# Design review: a minibinder for a Gammaproteobacteria histidine kinase

The target was a histidine kinase from a Gammaproteobacteria bacterium, possibly a single domain of it.

Target sequence: MRYVSDILEEKSEELVWIGPLESVFDALKLMNEKDVGAVLVQIEDYLVGILSERDYMRKVILDAHASKQTKVSEVMTRDVITVSRDDTIVHCIALTKKHRVRHLPVVEAGKTIGMISLRDLFLDAIHERLGDIPEDA

Starting binder sequence: SDWGGVKVDPAASPAQREQALAEFRRRGYDINDVREAIFAPPFRADDPAPPRMFFFKKDGSKVRVALPREQ

The predicted pose of the binder on its target:
């Protein structure tokens, strides 16, 4: 049985986050710089939302000038689907399907400790099915 | 209103807004110094963290108020 904590330990990635009063333009720039499809929205280390490329398409759409004047808090997803370190990977997959989300912040006592993406879940499932894939294959 | 035109996160219930503002004022703060308030709920039922209201003041500082959990 594999758990969220197993993936977090293996990937050991820096959190990519932005404040809610920063601009959508800065959030998009951060997504591009870090090559991620979503950023966590935090105040200190507390999770307050998530902003995805999909939120941008739905809520800020097509007006690049508006993104500099729009705060992250105005368009972020506030009803965030989150998981804990002790949740199973199967549970995470079920949540992504049920809620049609591609990113699951990992939260303990209100504080963000990581994020699991649909890509992470897919690669974990491939590893479990196929074993280690040689770098030279 | 008691919030003086401040944009308050709609995810906070009326009771949560009242409690947060009362505590903010009890600590000696003035709502007229606030530009925005942002609410952080517990995102899962099993998360022990209390809900929080973050008051962002016009001077760039912020005040955090923890609220009782709703039933």

Every structure and binding effect described here was computed, not measured.

Round 1. The edits were Arg35Glu + Arg52Val. In the binder's first strand, Arg35 grazed target Leu21; in its second, Arg52 hydrogen-bonded to and lay against target Tyr46. Together they made little difference to predicted binding, and the starting design stayed. Glu35 formed a salt bridge with target Lys71, while Val52 kept the Tyr46 packing without the hydrogen bond. Gain and loss may have cancelled, or neither mattered much.

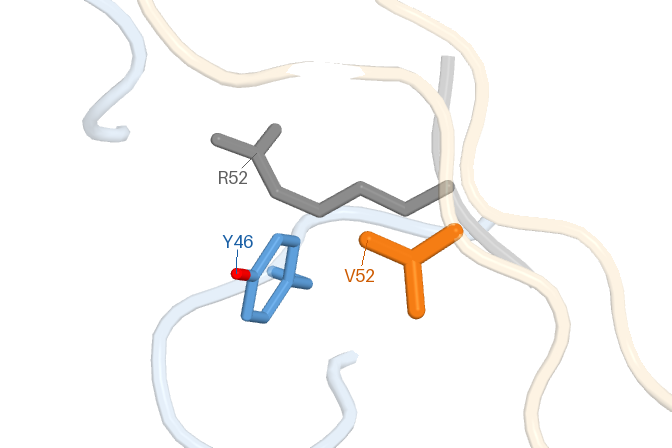
Arg52Val beside target Tyr46, with the old side chain gray, the new one orange and target residues blue. Only one of the repeated predictions is pictured each time, with dashes for its possible hydrogen bonds; the discussion ignores those that don't recur across predictions.

Round 2. Phe43Asn + Arg44Ala changed a binder loop. Phe43 had rested on target Leu47, Val48, Val80 and Thr82, while Arg44 lay along Thr82, Val83 and Ser84 and hydrogen-bonded to the Val83 and Val107 backbones. The variant was predicted to bind far more weakly than the starting design and was dropped. Asn43 found new hydrogen bonds, but Ala44 hardly reached the target. Polar contacts probably could not replace the surface covered by two large side chains.

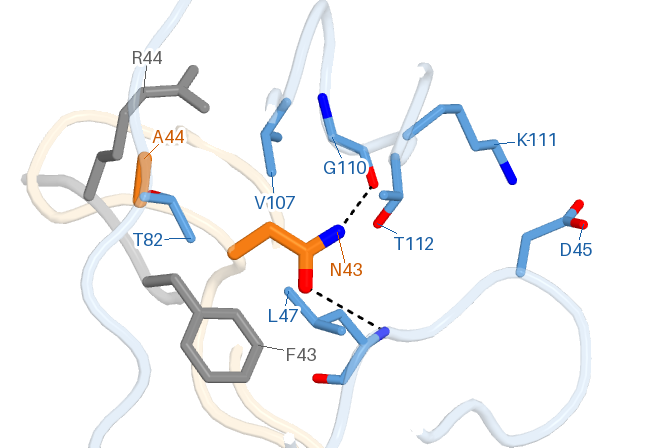
Phe43Asn + Arg44Ala, with the old binder laid onto the new pose, near target Leu47, Thr82, Val107 and Gly110.

Round 3. Pro42Val replaced a binder loop residue that had no steady target contact. Predicted affinity increased over the starting design, and this became the best design so far. Val42 made no lasting contact either, so the contacts did not explain the gain. Removing proline's backbone constraint may have helped neighboring Phe43 and Arg44 settle.

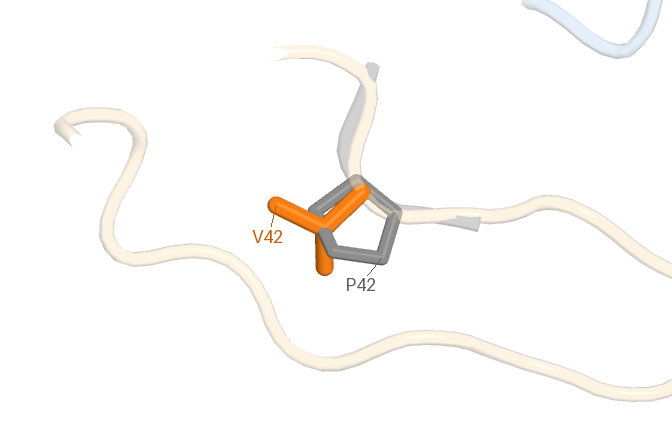
Pro42Val, with no target residue close enough to be drawn.

Round 4. Glu36Met altered a first-strand binder residue that touched target Leu21, paired with Lys71 and hydrogen-bonded to Ser73. Under this edit, modelled binding was far worse than for the best design so far, and it was discarded. Met36 kept only the Leu21 contact, and binder Arg44 lost its bonds to the target backbone. A neutral side chain cannot form a salt bridge, so losing the Lys71 pairing was a likely cause.

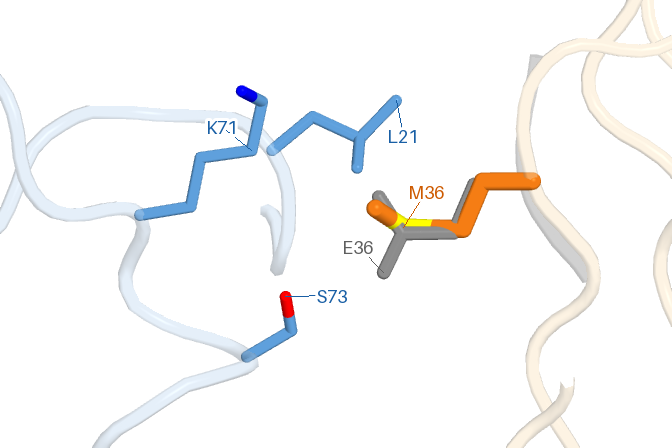
Glu36Met near target Leu21, Lys71 and Ser73.

Round 5. Ala40Phe + Phe54Leu changed two binder strands. Ala40 had brushed target Leu47 and Val48, and Phe54 had packed against target Ile43 and Tyr46. The model expected binding to fall far below the best design so far, and neither edit was kept. The variant could not be placed reliably on the target. Crowding at position 40, loss of the aromatic ring at 54, or both could have been responsible.

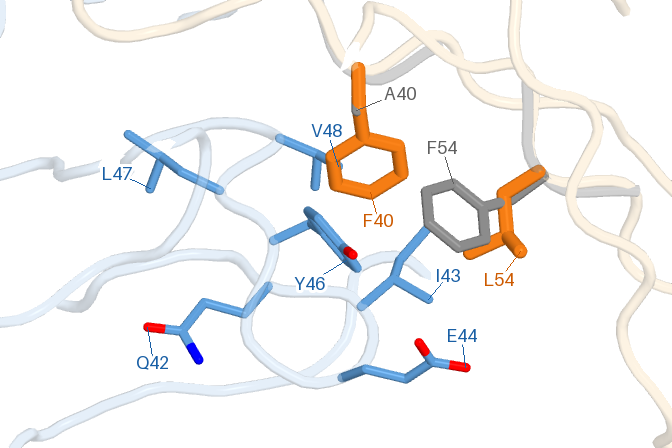
Ala40Phe + Phe54Leu laid onto the earlier design's pose, near target Ile43, Tyr46, Leu47 and Val48.

Round 6. Next came Asp47Val + Phe54Leu. Binder loop residue Asp47 had touched target Ala109 and hydrogen-bonded to the Ala109 and Gly110 backbones; Phe54 lay on target Ile43 and Tyr46. The pair badly hurt predicted binding, leaving the best design so far unchanged. Again no dependable pose emerged. The shared Phe54Leu was suspect but never tested alone, and valine's side chain could not have made Asp47's hydrogen bonds.

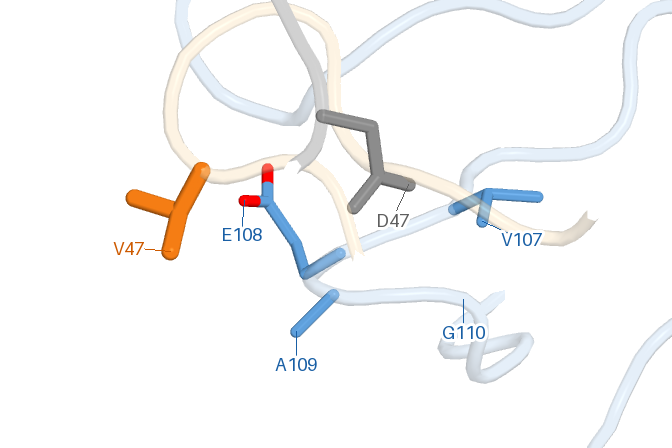
Asp47Val laid onto the earlier design's pose, near target Ala109 and Gly110.

Round 7. The edits were Phe43Tyr + Lys62Arg. Binder Phe43 covered target Leu47, Val48, Val80 and Thr82, and third-strand Lys62 lay against target Ile43 and Glu44, forming a salt bridge with the latter. The variant's predicted binding was on par with the best design so far, which stayed. Tyr43 kept most of the packing and hydrogen-bonded to the Leu47 backbone, while Arg62 kept the salt bridge. Preserving ring and charge apparently sufficed.

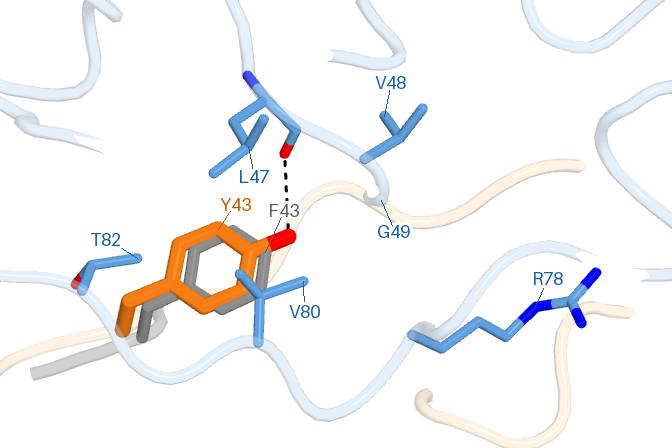
Phe43Tyr near target Leu47, Val48, Val80 and Thr82.

Round 8. Glu36Trp + Arg44Tyr replaced two charged binder residues. Glu36 had contacted target Leu21, Lys71 and Ser73, and Arg44 had engaged target Val83, Ser84 and Val107. Relative to the best design so far, computed affinity decreased sharply, and the pair was dropped. With no trustworthy pose, new contacts could not be read. The rings probably suited these polar sites poorly, though their effects could not be separated.

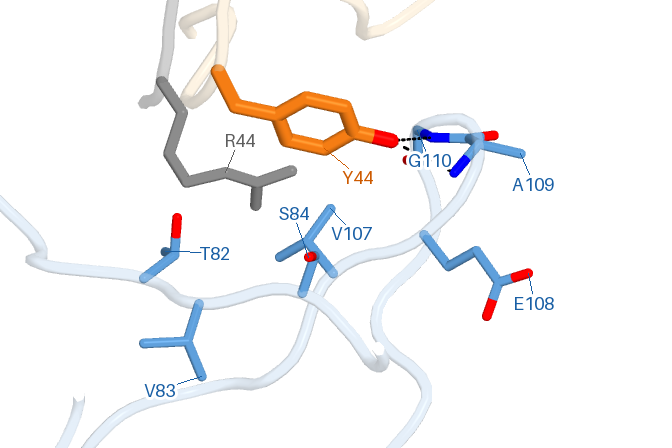
Arg44Tyr near target Thr82, Val83, Ser84 and Val107.

Round 9. Lys62Arg was made alone, where the binder's lysine touched target Ile43 and paired with Glu44. Under this edit, predicted binding was essentially unaffected, and the best design so far stood. Arg62 reproduced both interactions, as might be expected of another long, positive side chain. This suggested that Phe43Tyr had also been roughly neutral in round 7.

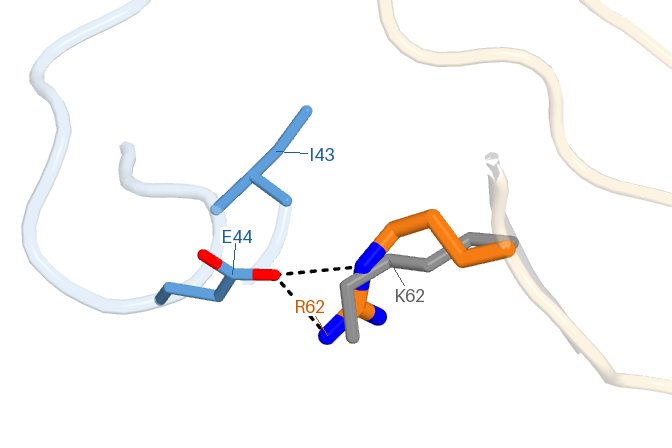
Lys62Arg beside target Ile43 and Glu44.

Round 10. Ala11Gly + Val34Ala shortened two binder loop residues, neither in steady contact with the target. The model expected binding to rise, and the pair was carried into a new best design so far. Gly11 only skimmed target Arg78, and Ala34 made no stable contact. The contacts offered no explanation, although the smaller residues may have eased the binder's own fold.

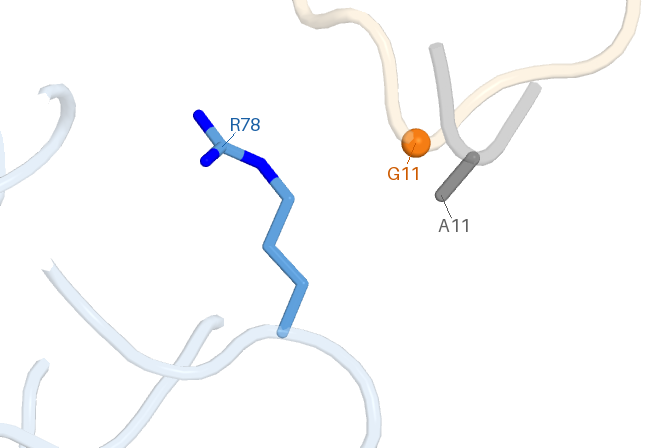
Ala11Gly near target Arg78.

Round 11. The edits were Gly5Asp + Glu36Asp + Arg52Ile. Binder loop residue Gly5 had no steady contact, Glu36 touched target Leu21 and paired with Lys71, and Arg52 lay on target Tyr46. The combination helped predicted binding and became the best design so far. Asp5 stayed off the interface, Asp36 kept both contacts, and Ile52 packed on Tyr46. Isoleucine favors strands and can cover an aromatic ring, which may have helped, but no edit was isolated.

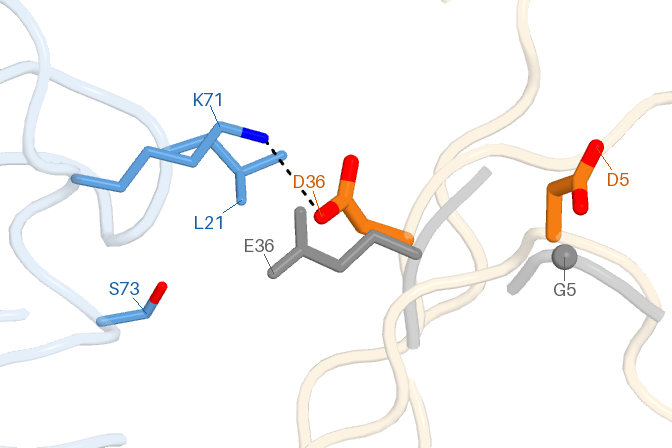
Glu36Asp + Gly5Asp, with target Leu21, Lys71 and Ser73.

Round 12. Phe39Tyr + Ala40Asp + Asp47Pro followed. Binder Phe39 grazed target Val48, Ala40 grazed target Tyr46, Leu47 and Val48, and Asp47 held the target backbone at Ala109 and Gly110. The variant was expected to bind far more weakly than the best design so far and was set aside. The pose shifted: Tyr39 made a backbone hydrogen bond with target Arg78 and Asp40 bonded to Tyr46, but Pro47 lost contact. Losing that anchor, or placing a charge against Val48, may have displaced the binder.

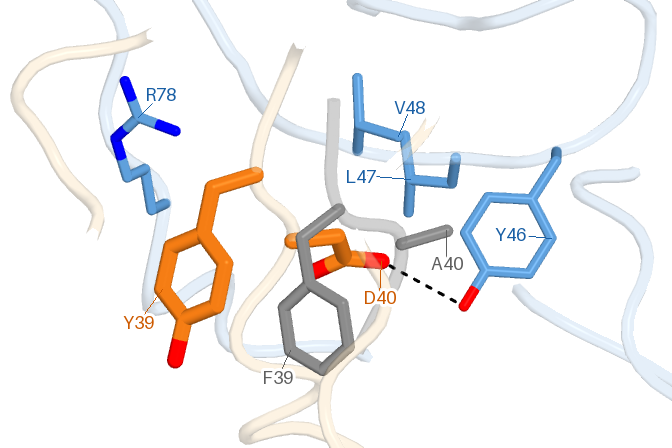
Ala40Asp + Phe39Tyr near target Tyr46, Leu47, Val48 and Arg78.

Round 13. Gly11Ala + Ala49Gly + Ile52Arg restored two starting residues and trimmed a third. Binder Gly11 had skimmed target Arg78, loop residue Ala49 touched target Ala109, and Ile52 lay on target Tyr46. Predicted affinity decreased greatly against the best design so far, and none was kept. Ala11 packed on Arg78 as binder Asp9 and Pro10 lost their packing there. Arg52 still touched Tyr46, but Gly49 lost contact. The reversions or a looser loop at 49 could each have contributed.

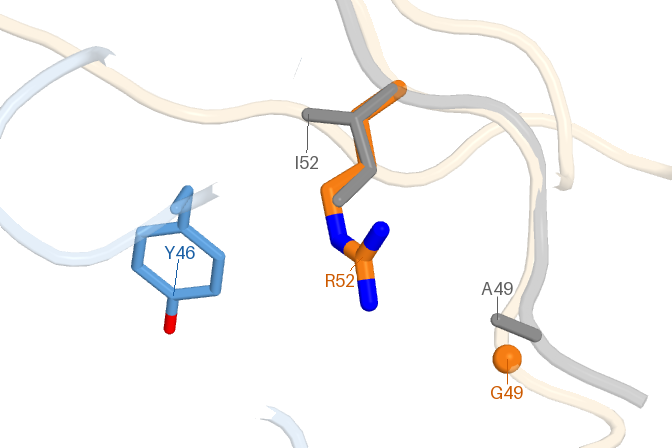
Ile52Arg + Ala49Gly, with the old binder laid onto the new pose and target Tyr46 drawn.

Round 14. The edits were Ala49Ser + Arg64Lys. Binder Ala49 touched target Ala109, and third-strand Arg64 both hydrogen-bonded to and packed against target Tyr46. Under the pair, modelled binding was worse than for the best design so far, and it was dropped. Ser49 traded packing for a hydrogen bond to the Ala109 backbone, Lys64 kept both Tyr46 contacts, and binder Arg44 came away from target Val83 and Val107. The loop may have been disturbed, but the cause remained unclear.

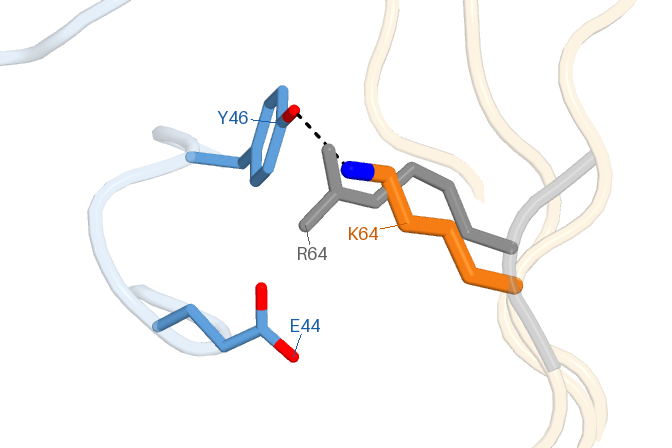
Arg64Lys beside target Glu44 and Tyr46.

Round 15. Ala49Arg lengthened the binder residue that touched target Ala109. The model expected binding to hold, and the best design so far stayed. Arg49 formed a salt bridge with target Asp45, hydrogen-bonded to the Asp45 and Gly110 backbones, and packed on Tyr46 and Lys111. Meanwhile binder Arg44 moved its hydrogen bonds to target Thr82, and binder Asp47 lost its bond to Ala109. The new contacts seemed only to offset those disturbed.

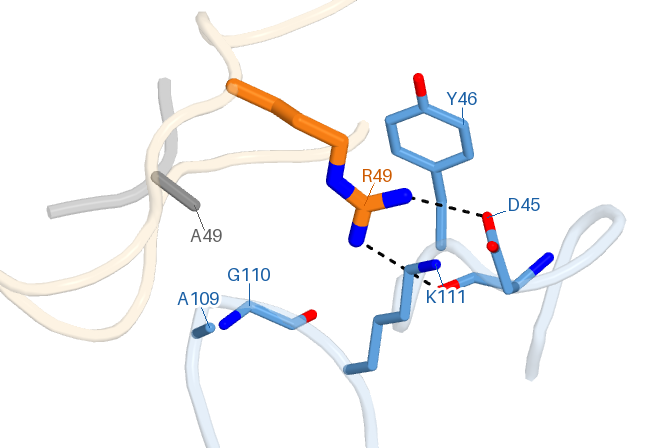
Ala49Arg near target Asp45, Tyr46, Ala109, Gly110 and Lys111.

Round 16. Asp9Tyr + Pro10Gln changed two binder loop residues that lay against target Arg78, with Asp9 also forming a salt bridge to it. The pair hurt predicted binding relative to the best design so far and was not kept. Gln10 still touched Arg78, but Tyr9 moved to target Leu21 and Ser73, and binder Asp36 lost its pairing with Lys71. Two lost salt bridges probably outweighed the new packing.

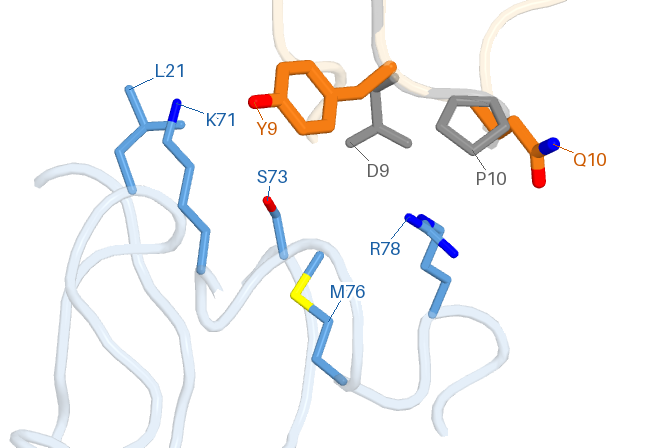
Asp9Tyr + Pro10Gln near target Leu21, Lys71, Ser73 and Arg78.

Round 17. Lys62Phe replaced the binder lysine that touched target Ile43 and paired with Glu44. The variant was predicted to bind about as well as the best design so far, which remained. Phe62 packed against both target residues without a salt bridge. With lysine, arginine and phenylalanine all comparable, covering this spot appeared to matter more than charge.

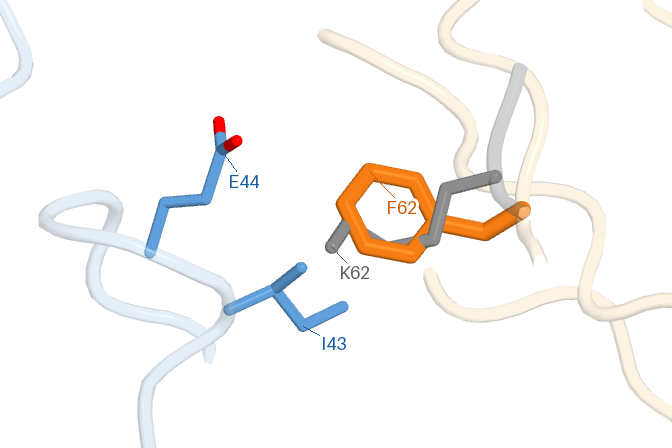
Lys62Phe beside target Ile43 and Glu44.

Round 18. Asp47Asn removed the charge from the binder residue hydrogen-bonded to the target's Ala109 and Gly110 backbones. Compared with the best design so far, predicted affinity decreased, and the edit was dropped. Asn47 merely touched Gly110, and binder Ala49 lost its contact with Ala109. A carboxylate can accept bonds from adjacent backbone NH groups with both oxygens, which likely explained why even this similar amide fell short.

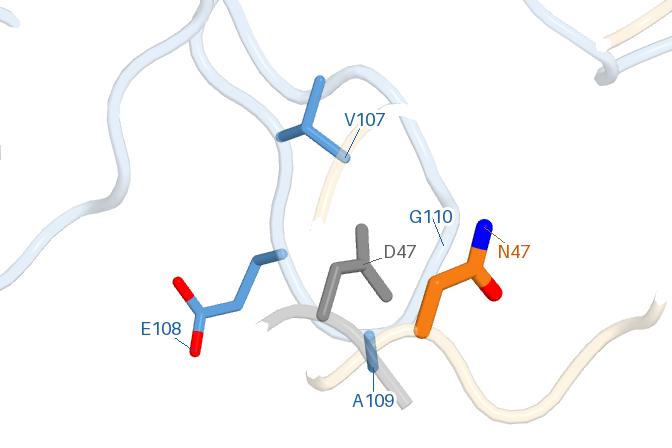
Asp47Asn near target Ala109 and Gly110.

The best design overall came from round 11 and carried Gly5Asp + Ala11Gly + Val34Ala + Glu36Asp + Pro42Val + Arg52Ile. It was predicted to bind far better than the start, with a confidently modelled interface.

Final binder sequence: SDWGDVKVDPGASPAQREQALAEFRRRGYDINDARDAIFAPVFRADDPAPPIMFFFKKDGSKVRVALPREQ

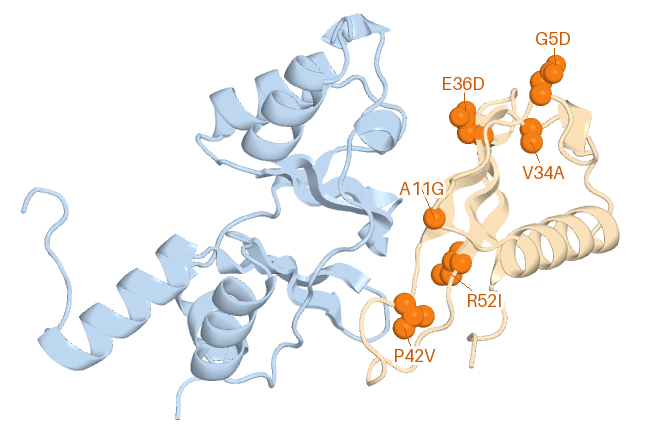
The final complex, with the target pale blue, the binder pale orange and side chains that differ from the start as orange spheres.

The predictions favored a hydrophobic center held by polar anchors. Binder Ile38, Ile52, Phe54 and Phe56 together covered target Pro20, Leu21, Ile43, Tyr46 and Val48, although positions 38 and 56 were never varied. An aromatic at binder position 43, phenylalanine or tyrosine, suited target Leu47, Val80 and Thr82.

The best-supported anchors, each tested by a single edit, were an acid at binder position 36 facing target Lys71 and aspartate at 47 facing the Ala109 and Gly110 backbones. Combined edits also argued for keeping binder Asp9 against target Arg78, Arg44 along target Val83 and Ser84, and, less clearly, Arg64 on target Tyr46. Position 62 accepted large side chains with or without charge, and 49 accepted alanine or arginine.

The predictions argued against neutralizing the acidic anchors and, less certainly, against shrinking Phe54 or enlarging Ala40. Extra polar contacts did not by themselves improve predicted binding. The gains came with the anchors intact, and mostly from edits to loop residues that had little or no contact with the target.